Designing a minibinder against a RES domain-containing protein

The starting design is a 68-residue minibinder with three helices, which rests mainly through its second and third helices against a RES domain-containing protein from Rhodospirillales. Every structure here is computed, and every binding outcome is inferred from those structures rather than measured.

Target sequence, possibly one domain of the protein: MGPAGVRVWRIQGRRHPVFSGEGARLFGGRWNSPGRPVIYCGSSYALCMLERLVHAAGGGLPRGDRYVAVDLPDEAVEHLDETALADWAGEDLSACRAAGDAWIMAGRSLALSVPSAVTRVDRNVLVNPLHPAFVALPAPAEQPVVWDRRLFGR

Starting binder: KLLNAEPFYLDNLDKTEAERKAAFKKHMVALYKENGLEFDPENEKYVDKVYDAFLDYFGDGDVFAGRR

This is the structural model for those sequences.
Amino acid sequence: MGPAGVRVWRIQGRRHPVFSGEGARLFGGRWNSPGRPVIYCGSSYALCMLERLVHAAGGGLPRGDRYVAVDLPDEAVEHLDETALADWAGEDLSACRAAGDAWIMAGRSLALSVPSAVTRVDRNVLVNPLHPAFVALPAPAEQPVVWDRRLFGR
Amino acid sequence: KLLNAEPFYLDNLDKTEAERKAAFKKHMVALYKENGLEFDPENEKYVDKVYDAFLDYFGDGDVFAGRR
């Protein structure tokens, strides 16, 4: 994608396709209730790594993680104004899920830029695989994640 | 009121595998009920399948296996 595009990133373990909304469909996420697929991406690779590290259980390096990078047109990404939401980084997900569910069901855009609850300042980018524009995205190539051992206390 | 898999994962870091799986079942029952869905915690084969998916999507199987 040229200068007018947005690159988004996602890291996932090796057992499932990386660019997939199945986890969100099964378990829900901060911005969606279970029942509908949504692909949670980060606005940068480093953000994705930090978010993955937050979920690490304090053991050794994750093995077999893979990443993808996907270019989206600028016009495909809607911006969510989180200042209208109370406590969007908190434990009560009601407001975030209501907003995300509404975006999914309305089919307003291919993607939605939301704040990261991990870093607060960075953006996650949600991709709706049920949006008509999704079929035009090329299948991204999966690449191995290389973790620096010092990130895990070694 | 709505349960989130990410806080559940973080809250259970110091537990045994059996304890984590039990907490997962309780979480899924509540989550599905609140969303008009049904999760049967007694269907052990289905629970195992969904728990393995949970570990793959939100955790690392090696991470849990190595954390004893």
């Amino acid at each position: 994608m040229g200068p007018a595009g947005v690159r988004v990133w996602r890291i996932q373990g090796r057992r499932h396709p990386v660019f997939s909304g199945e986890g969100a469909r099964l378990f829900g996420g901060r911005w969606n209730s279970p029942g509908r697929p949504v692909i949670y991406c980060g606005s940068s690779y480093a953000l994705c790594m930090l978010e993955r590290l937050v979920h690490a259980a304090g053991g050794g390096l994750p093995r077999g993680d893979r990443y993808v990078a996907v270019d989206l047109p600028d016009e495909a990404v809607e911006h969510l104004d989180e200042t209208a939401l109370a406590d969007w980084a908190g434990e009560d997900l009601s407001a975030c899920r209501a907003a995300g569910d509404a975006w999914i069901m309305a089919g307003r855009s291919l993607a939605l830029s939301v704040p990261s609850a991990v870093t607060r300042v960075d953006r996650n980018v949600l991709v709706n695989p049920l949006h008509p524009a999704f079929v035009a995205l090329p299948a991204p190539a999966e690449q191995p994640v290389v973790w620096d051992r010092r990130l895990f206390g070694r | 009121k709505l349960l989130n898999a990410e806080p559940f994962y973080l809250d259970n870091l110091d537990k045994t595998e059996a304890e984590r799986k039990a907490a997962f079942k309780k979480h899924m029952v509540a989550l599905y009920k609140e969303n008009g869905l049904e999760f049967d915690p007694e269907n052990e084969k289905y629970v195992d399948k969904v728990y393995d998916a949970f570990l793959d999507y939100f955790g690392d199987g090696d991470v849990f296996a190595g954390r004893r």

Binder Phe24, Met28, Leu31, Val50 and Phe54 gather around target Phe27, while binder Leu31, Asn35 and Leu37 cover target Pro34. Binder Asp56 lies against target Arg15 and His16, and binder Leu2 reaches target Leu93 and Arg97. Each mutant is made from the best design so far and compared with it.

1. What happens when the binder takes Tyr9Ala and Asn35Leu together? Prediction: The mutant is expected to bind more weakly. Ala9 loses the tyrosine's hydrogen bond to the backbone of target Ala57. Leu35 still meets target Pro34 but cannot hydrogen-bond to Ser33, and the binder changes position. Either lost bond could matter, so neither mutation can be blamed alone. The starting design stays.

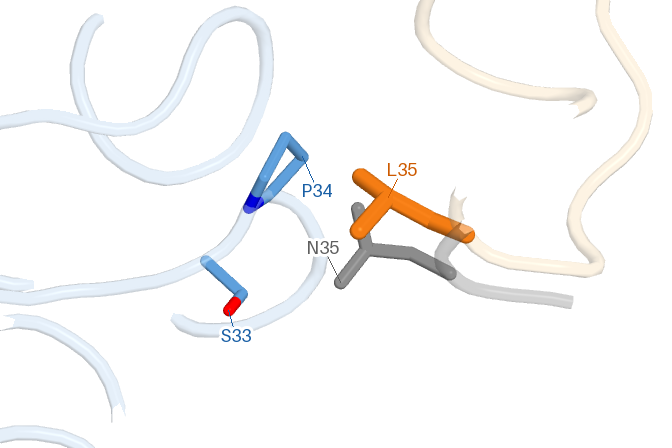
Asn35Leu is shown beside target Ser33 and Pro34, with the old side chain gray, the new one orange and the target residues blue. The close-ups each come from a single predicted structure, whose polar contacts are dashed; the text follows the consensus of the predictions, so the two can differ.

2. How does the pair Leu31Phe and Val50Phe fare? Prediction: Modelled binding is about the same, and the pair is not kept. Phe31 touches target Phe27 and Pro34 as leucine does, while position 50 adds target Leu26 to its contact with Phe27. Binder Asp56 also gains a salt bridge to target Arg15. The smaller hydrophobic side chains seem to cover this patch adequately already.

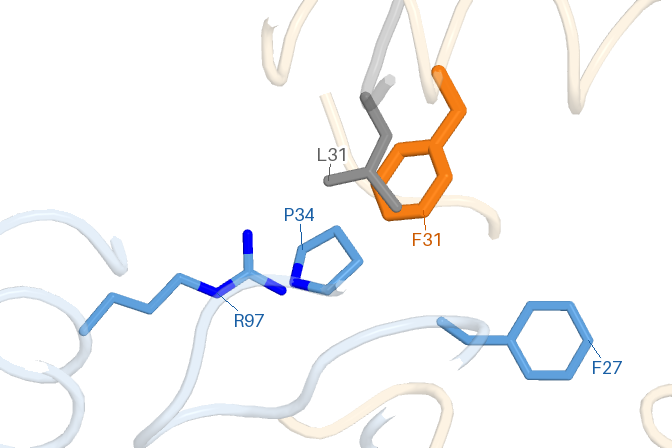
Leu31Phe is shown with target Phe27, Pro34 and Arg97.

3. What does Leu31Asn do? Prediction: This mutant is predicted to bind more weakly and is set aside. Leucine rests against target Phe27 and Pro34, whereas asparagine only grazes them, and the binder moves. A polar amide is probably a poor partner for these nonpolar rings.

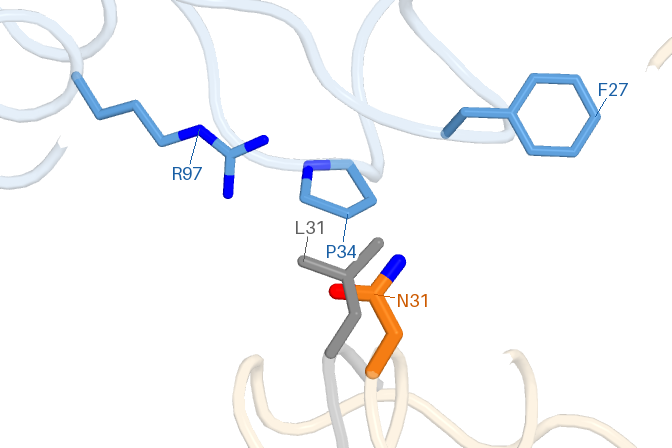
Leu31Asn appears alongside target Phe27, Pro34 and Arg97.

4. What follows from Phe24Val? Prediction: Computed binding is essentially unchanged, so Phe24 stays. The shorter valine gives up the contact with target Phe27, but the binder resettles and its Asp52 forms a salt bridge with target Arg15. That gain may offset the loss, or the ring at position 24 may contribute little.

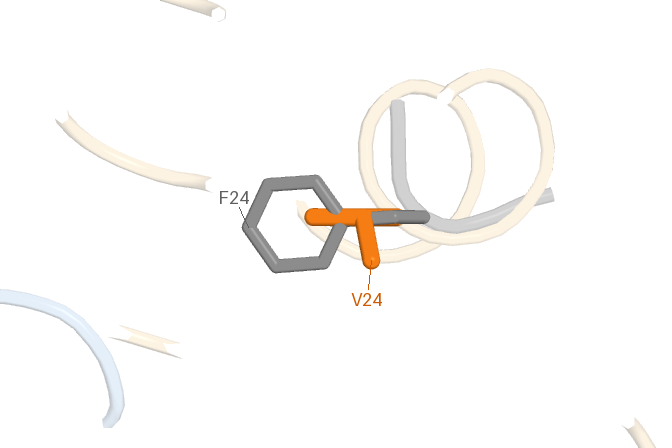
Phe24Val is shown with the old binder laid onto the new pose and no target residue near enough to draw.

5. How does the design respond to Asp56Asn? Prediction: It is predicted to bind more tightly. Aspartate lies against target Arg15 and His16 and hydrogen-bonds to His16. Asparagine keeps both neighbours, adds target Gly13 and bonds to the backbone of Arg15 instead. As the binder adjusts, its Asp52 forms a salt bridge with target Arg15. An amide can donate hydrogen bonds as well as accept them, which may suit this loop's backbone. Asp56Asn is carried forward.

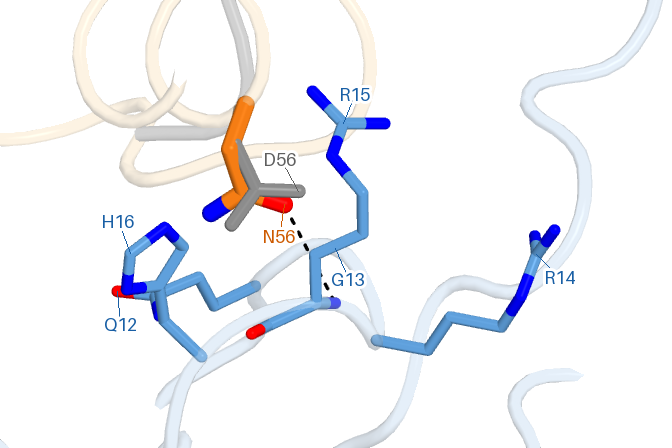
Asp56Asn is shown with the target stretch from Gln12 to His16.

6. What is the effect of Ala53Met? Prediction: The mutant is expected to bind about as tightly as the best design so far. Alanine touches target Phe27, while methionine also reaches His16, Glu22 and Leu26, and the binder repositions. The cost of ordering a flexible side chain may cancel the wider contact. Ala53 stays.

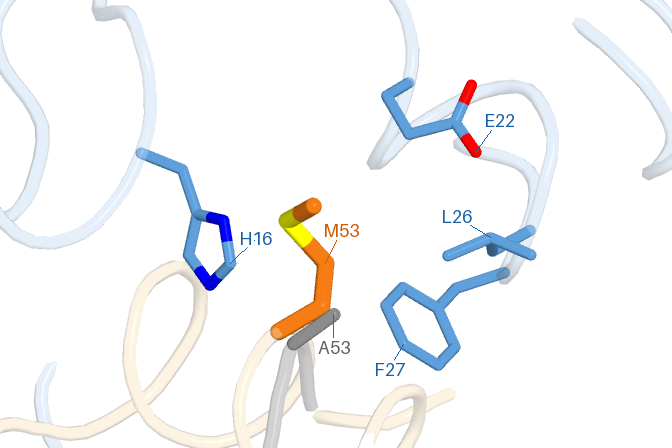
Ala53Met is shown among target His16, Glu22, Leu26 and Phe27.

7. What do Glu42Asp and Tyr57His do together? Prediction: The mutant is predicted to bind more tightly, and both mutations are kept. Position 42 has no lasting target contact before or after, and by this stage Tyr57 has none either. His57 hydrogen-bonds to target Gln12, lies against Gly23 and Phe27, and bonds through its backbone to target Arg52. With the binder reseated, its Leu3 backbone bonds to target Arg97, its Asn4 meets target Leu93, and its Glu6 bonds to target His55. The compact polar ring is the likelier cause, but no mutant separates the two mutations.

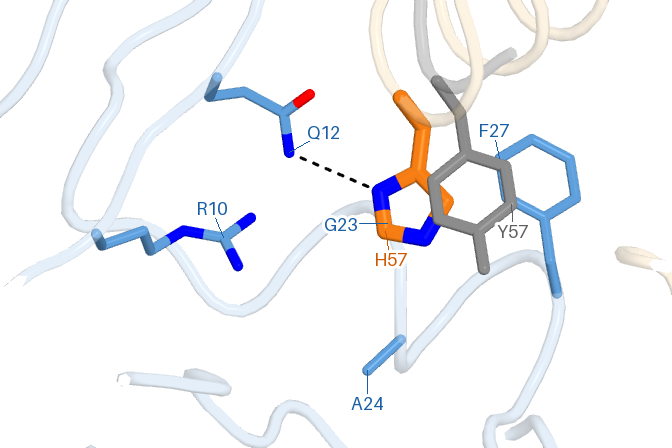
Tyr57His is shown with target Arg10, Gln12, Gly23, Ala24 and Phe27.

8. What does Ala53Met do in this background? Prediction: Here it is predicted to bind more weakly, and it is dropped. Methionine again extends beyond target Phe27 to His16, Glu22 and Leu26. The binder moves, however, and its Leu2 and Leu3 lose target Arg97 while its Asn4 loses target Leu93. Making room for the longer side chain appears to cost the amino terminus its hold.

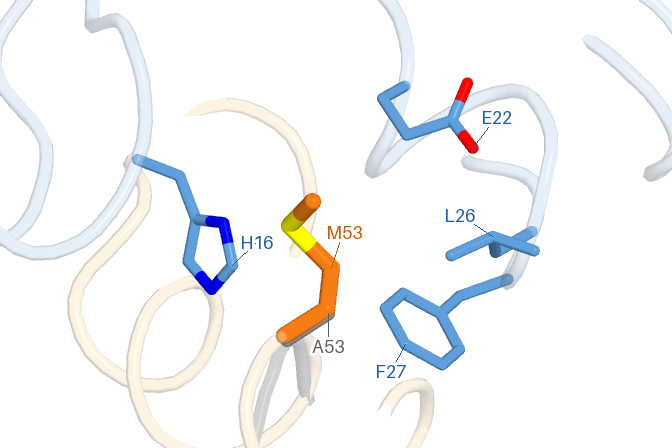
Ala53Met appears beside target His16, Glu22, Leu26 and Phe27.

9. How does Leu10Met fare? Prediction: Weaker binding is expected, so Leu10 stays. Leucine sits against target His55, whereas methionine meets target Ala57 instead. Binder Glu6 and Tyr9 also lose their packing against His55, and the binder's Leu3 backbone loses its bond to target Arg97. The branched leucine may help organize the contacts around that histidine.

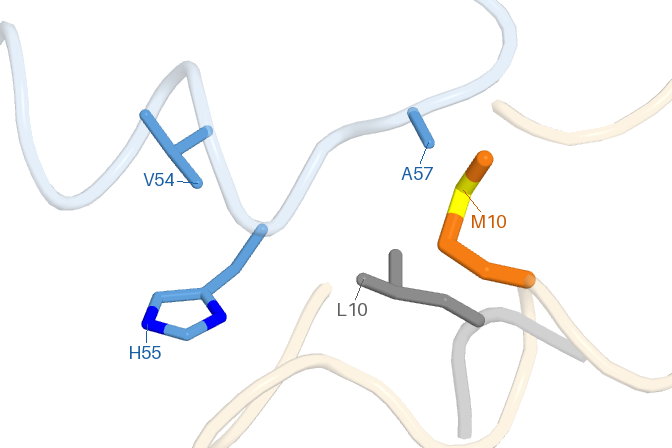
Leu10Met is shown with target Val54, His55 and Ala57.

10. What comes of Ala5Ser? Prediction: The mutant is predicted to bind more tightly and becomes the best design so far. Alanine only brushes target Phe27, while serine hydrogen-bonds to that residue's backbone. Binder Tyr9 loses contact with target His55, and target Arg15 loses its packing with binder Asp52 and its salt bridge with binder Asp60. A well-placed hydroxyl that adds little bulk apparently outweighs these losses.

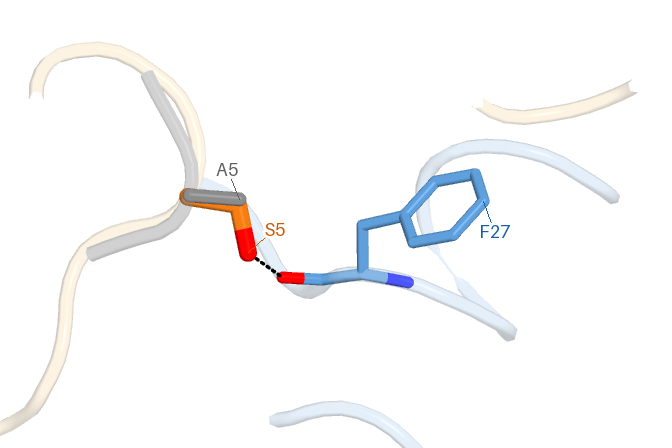
Ala5Ser is shown next to target Phe27.

11. What happens with Leu2Ile? Prediction: The design is modelled to bind more weakly, and Leu2 is retained. Leucine contacts target Arg97, and isoleucine keeps that contact while adding target Ser94. The contacts do not explain the decline.

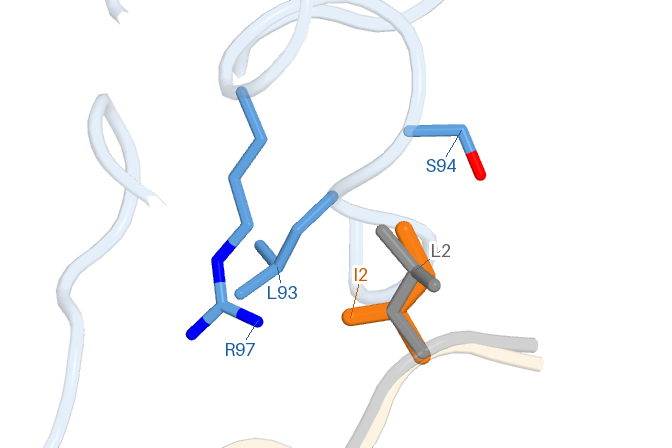
Leu2Ile is shown with target Leu93, Ser94 and Arg97.

12. With Ser5 in the binder, what does Ala53Met do? Prediction: Expected binding stays about level, and the mutation is not adopted. Methionine once more adds target His16, Glu22 and Leu26 to alanine's contact with Phe27. Binder Asp60 also comes close to target Asp65, and repulsion between these like charges could offset any benefit.

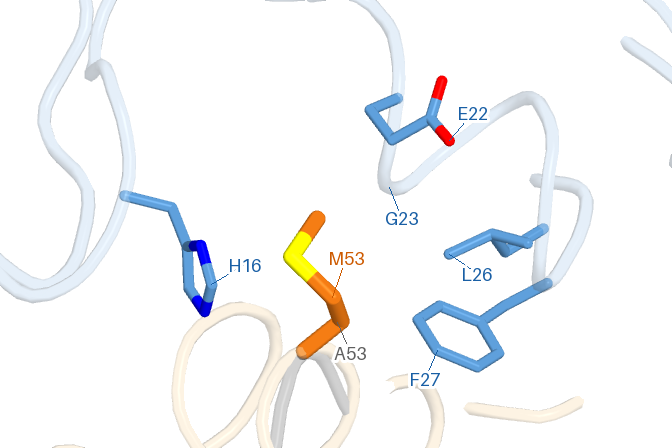
Ala53Met is shown with target His16, Glu22, Gly23, Leu26 and Phe27.

13. How does the design respond to Leu31Glu? Prediction: It is predicted to bind far more weakly, and the mutant is discarded. Leucine's close fit against target Phe27 and Pro34 gives way to glancing contact with those residues and Arg97. The binder is displaced, breaking the links from its Lys1, Leu3 and Ser5 to target Glu91, Arg97 and Phe27, respectively. Regained contacts with target His55 and Arg15 do not compensate. Taken with the asparagine and phenylalanine mutants, this suggests that position 31 needs a nonpolar side chain, a charge being especially costly to remove from water.

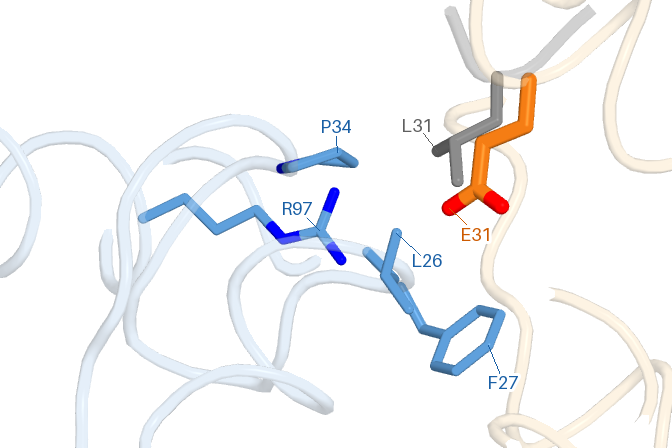
Leu31Glu is shown with target Leu26, Phe27, Pro34 and Arg97.

14. What is the effect of Arg20Tyr? Prediction: Computed binding is much the same, so Arg20 stays. Neither side chain holds a contact with the target, which probably explains the indifference. Changes elsewhere run both ways: binder Asn56 gains bonds to the backbone of target Gly13 and Arg14, for example, while binder His57 loses its bond to target Gln12.

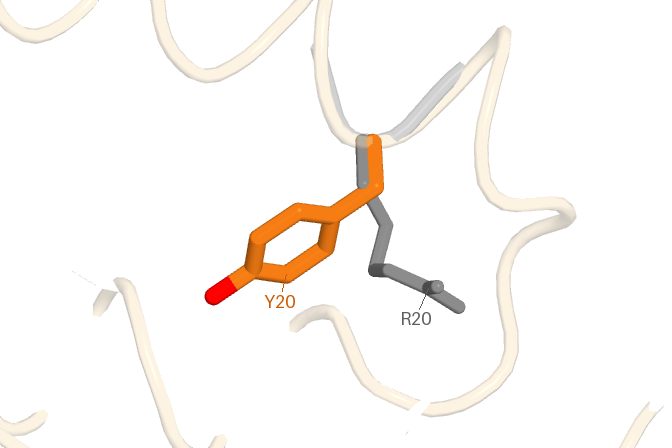
Arg20Tyr is shown with no target residue close enough to draw.

15. What follows from Asn56Phe? Prediction: The mutant is expected to bind more weakly and is not kept. Phenylalanine lies along target Gln12, Gly13, Arg15 and His16, but it cannot make asparagine's hydrogen bonds to the backbone of Gly13 and Arg15. The backbone bond from position 56 to target Arg52 also goes. The binder moves, and its Lys1, Leu10 and His57 lose their links to target Glu91, His55 and Gln12. Hydrogen bonding seems to count for more here than covering surface.

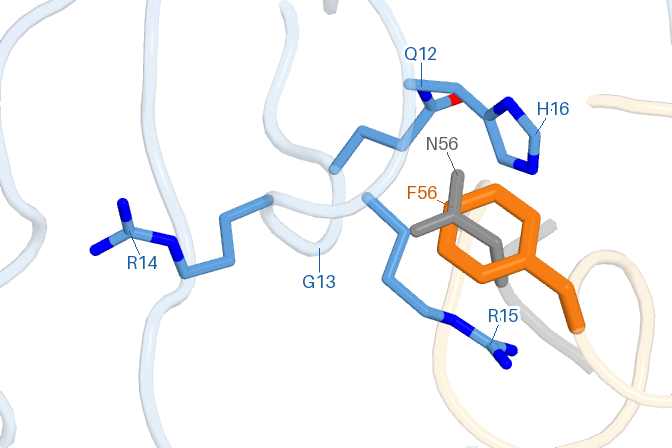
Asn56Phe is shown against target residues Gln12 through His16.

16. How does Asp60His fare? Prediction: No real change in binding is predicted, and Asp60 remains. Aspartate touches target Pro62. Histidine keeps that contact, adds target Arg52 and Ala56, and hydrogen-bonds to target Asp65 and the Arg52 backbone. The richer contacts do not account for the flat result, although polar bonds made from a loop may merely replace bonds to water.

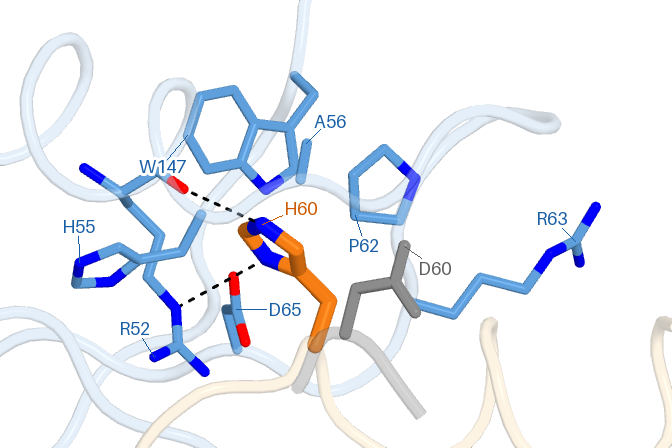
Asp60His is shown with target residues including Arg52, Ala56, Pro62 and Asp65.

17. What does Ala53Thr do? Prediction: The mutant is modelled to bind about equally well, so alanine stays. Threonine keeps the contact with target Phe27 and adds Leu26. Elsewhere, binder Leu2 meets target Ser94, the binder's Gly61 backbone bonds to target Arg15, and binder Asp62 forms a salt bridge with target Arg14. As with methionine, extra reach from position 53 seems to offer no advantage.

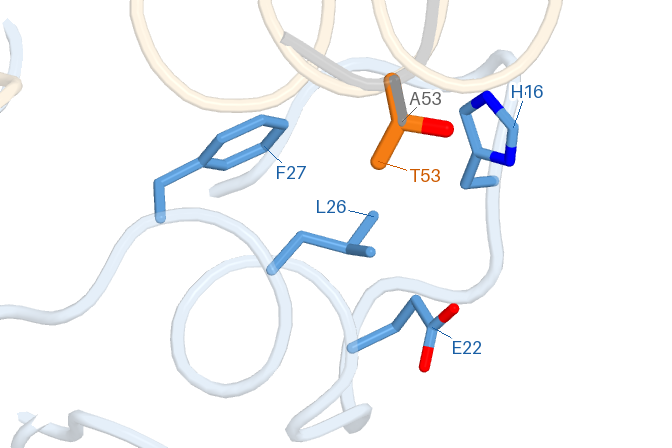
Ala53Thr is shown with target His16, Glu22, Leu26 and Phe27.

18. What happens when Lys45Glu accompanies Ala53Met? Prediction: Expected binding is about unchanged, and neither mutation is kept. Position 45 makes no persistent target contact with either charge. Met53 reaches past target Phe27 to His16, Glu22 and Leu26, and binder Leu2, Gly61 and Asp62 gain the same contacts as in the threonine mutant. The result fits the view that bulk at position 53 adds little.

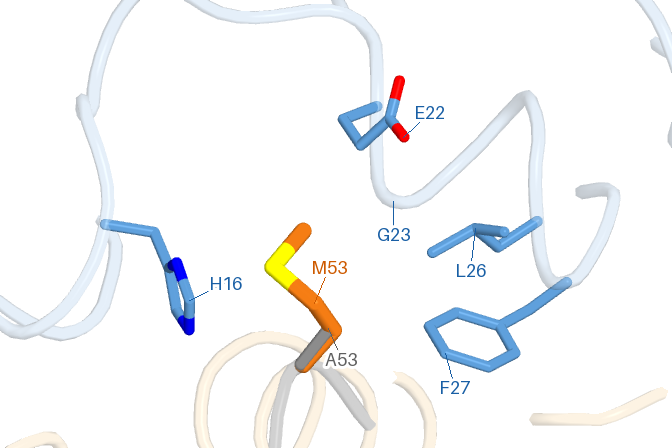
Ala53Met appears among target His16, Glu22, Gly23, Leu26 and Phe27.

The best design overall is mutant 10, which carries Ala5Ser, Glu42Asp, Asp56Asn and Tyr57His. It is predicted to bind far more tightly than the starting design, and its interface is modelled with confidence.

Final binder: KLLNSEPFYLDNLDKTEAERKAAFKKHMVALYKENGLEFDPDNEKYVDKVYDAFLNHFGDGDVFAGRR

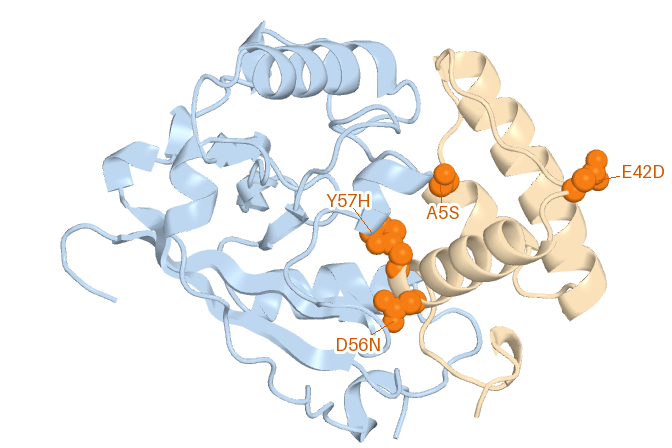
The final complex is shown with the target pale blue, the binder pale orange and the side chains that differ from the start as orange spheres.

The predictions favor a hydrophobic cradle for target Leu26, Phe27 and Pro34, built from binder residues including Met28, Leu31, Leu37, Val50, Ala53 and Phe54. Position 31 shows the clearest need for a nonpolar side chain, whereas position 24 tolerates valine and alanine suffices at 53.

Around that cradle, they favor compact hydrogen-bonding side chains on the binder: serine at 5 for the backbone of target Phe27, asparagine at 56 for the backbone of target Gly13 and Arg15, and probably histidine at 57 for target Gln12. Leucine is preferred to isoleucine at binder position 2, beside target Arg97, and to methionine at position 10, beside target His55.

The predictions argue against polarity or charge at binder position 31, phenylalanine at 56, and changes that loosen the amino terminus from target Glu91, Leu93 and Arg97. Touching more of this target does not by itself bring tighter predicted binding.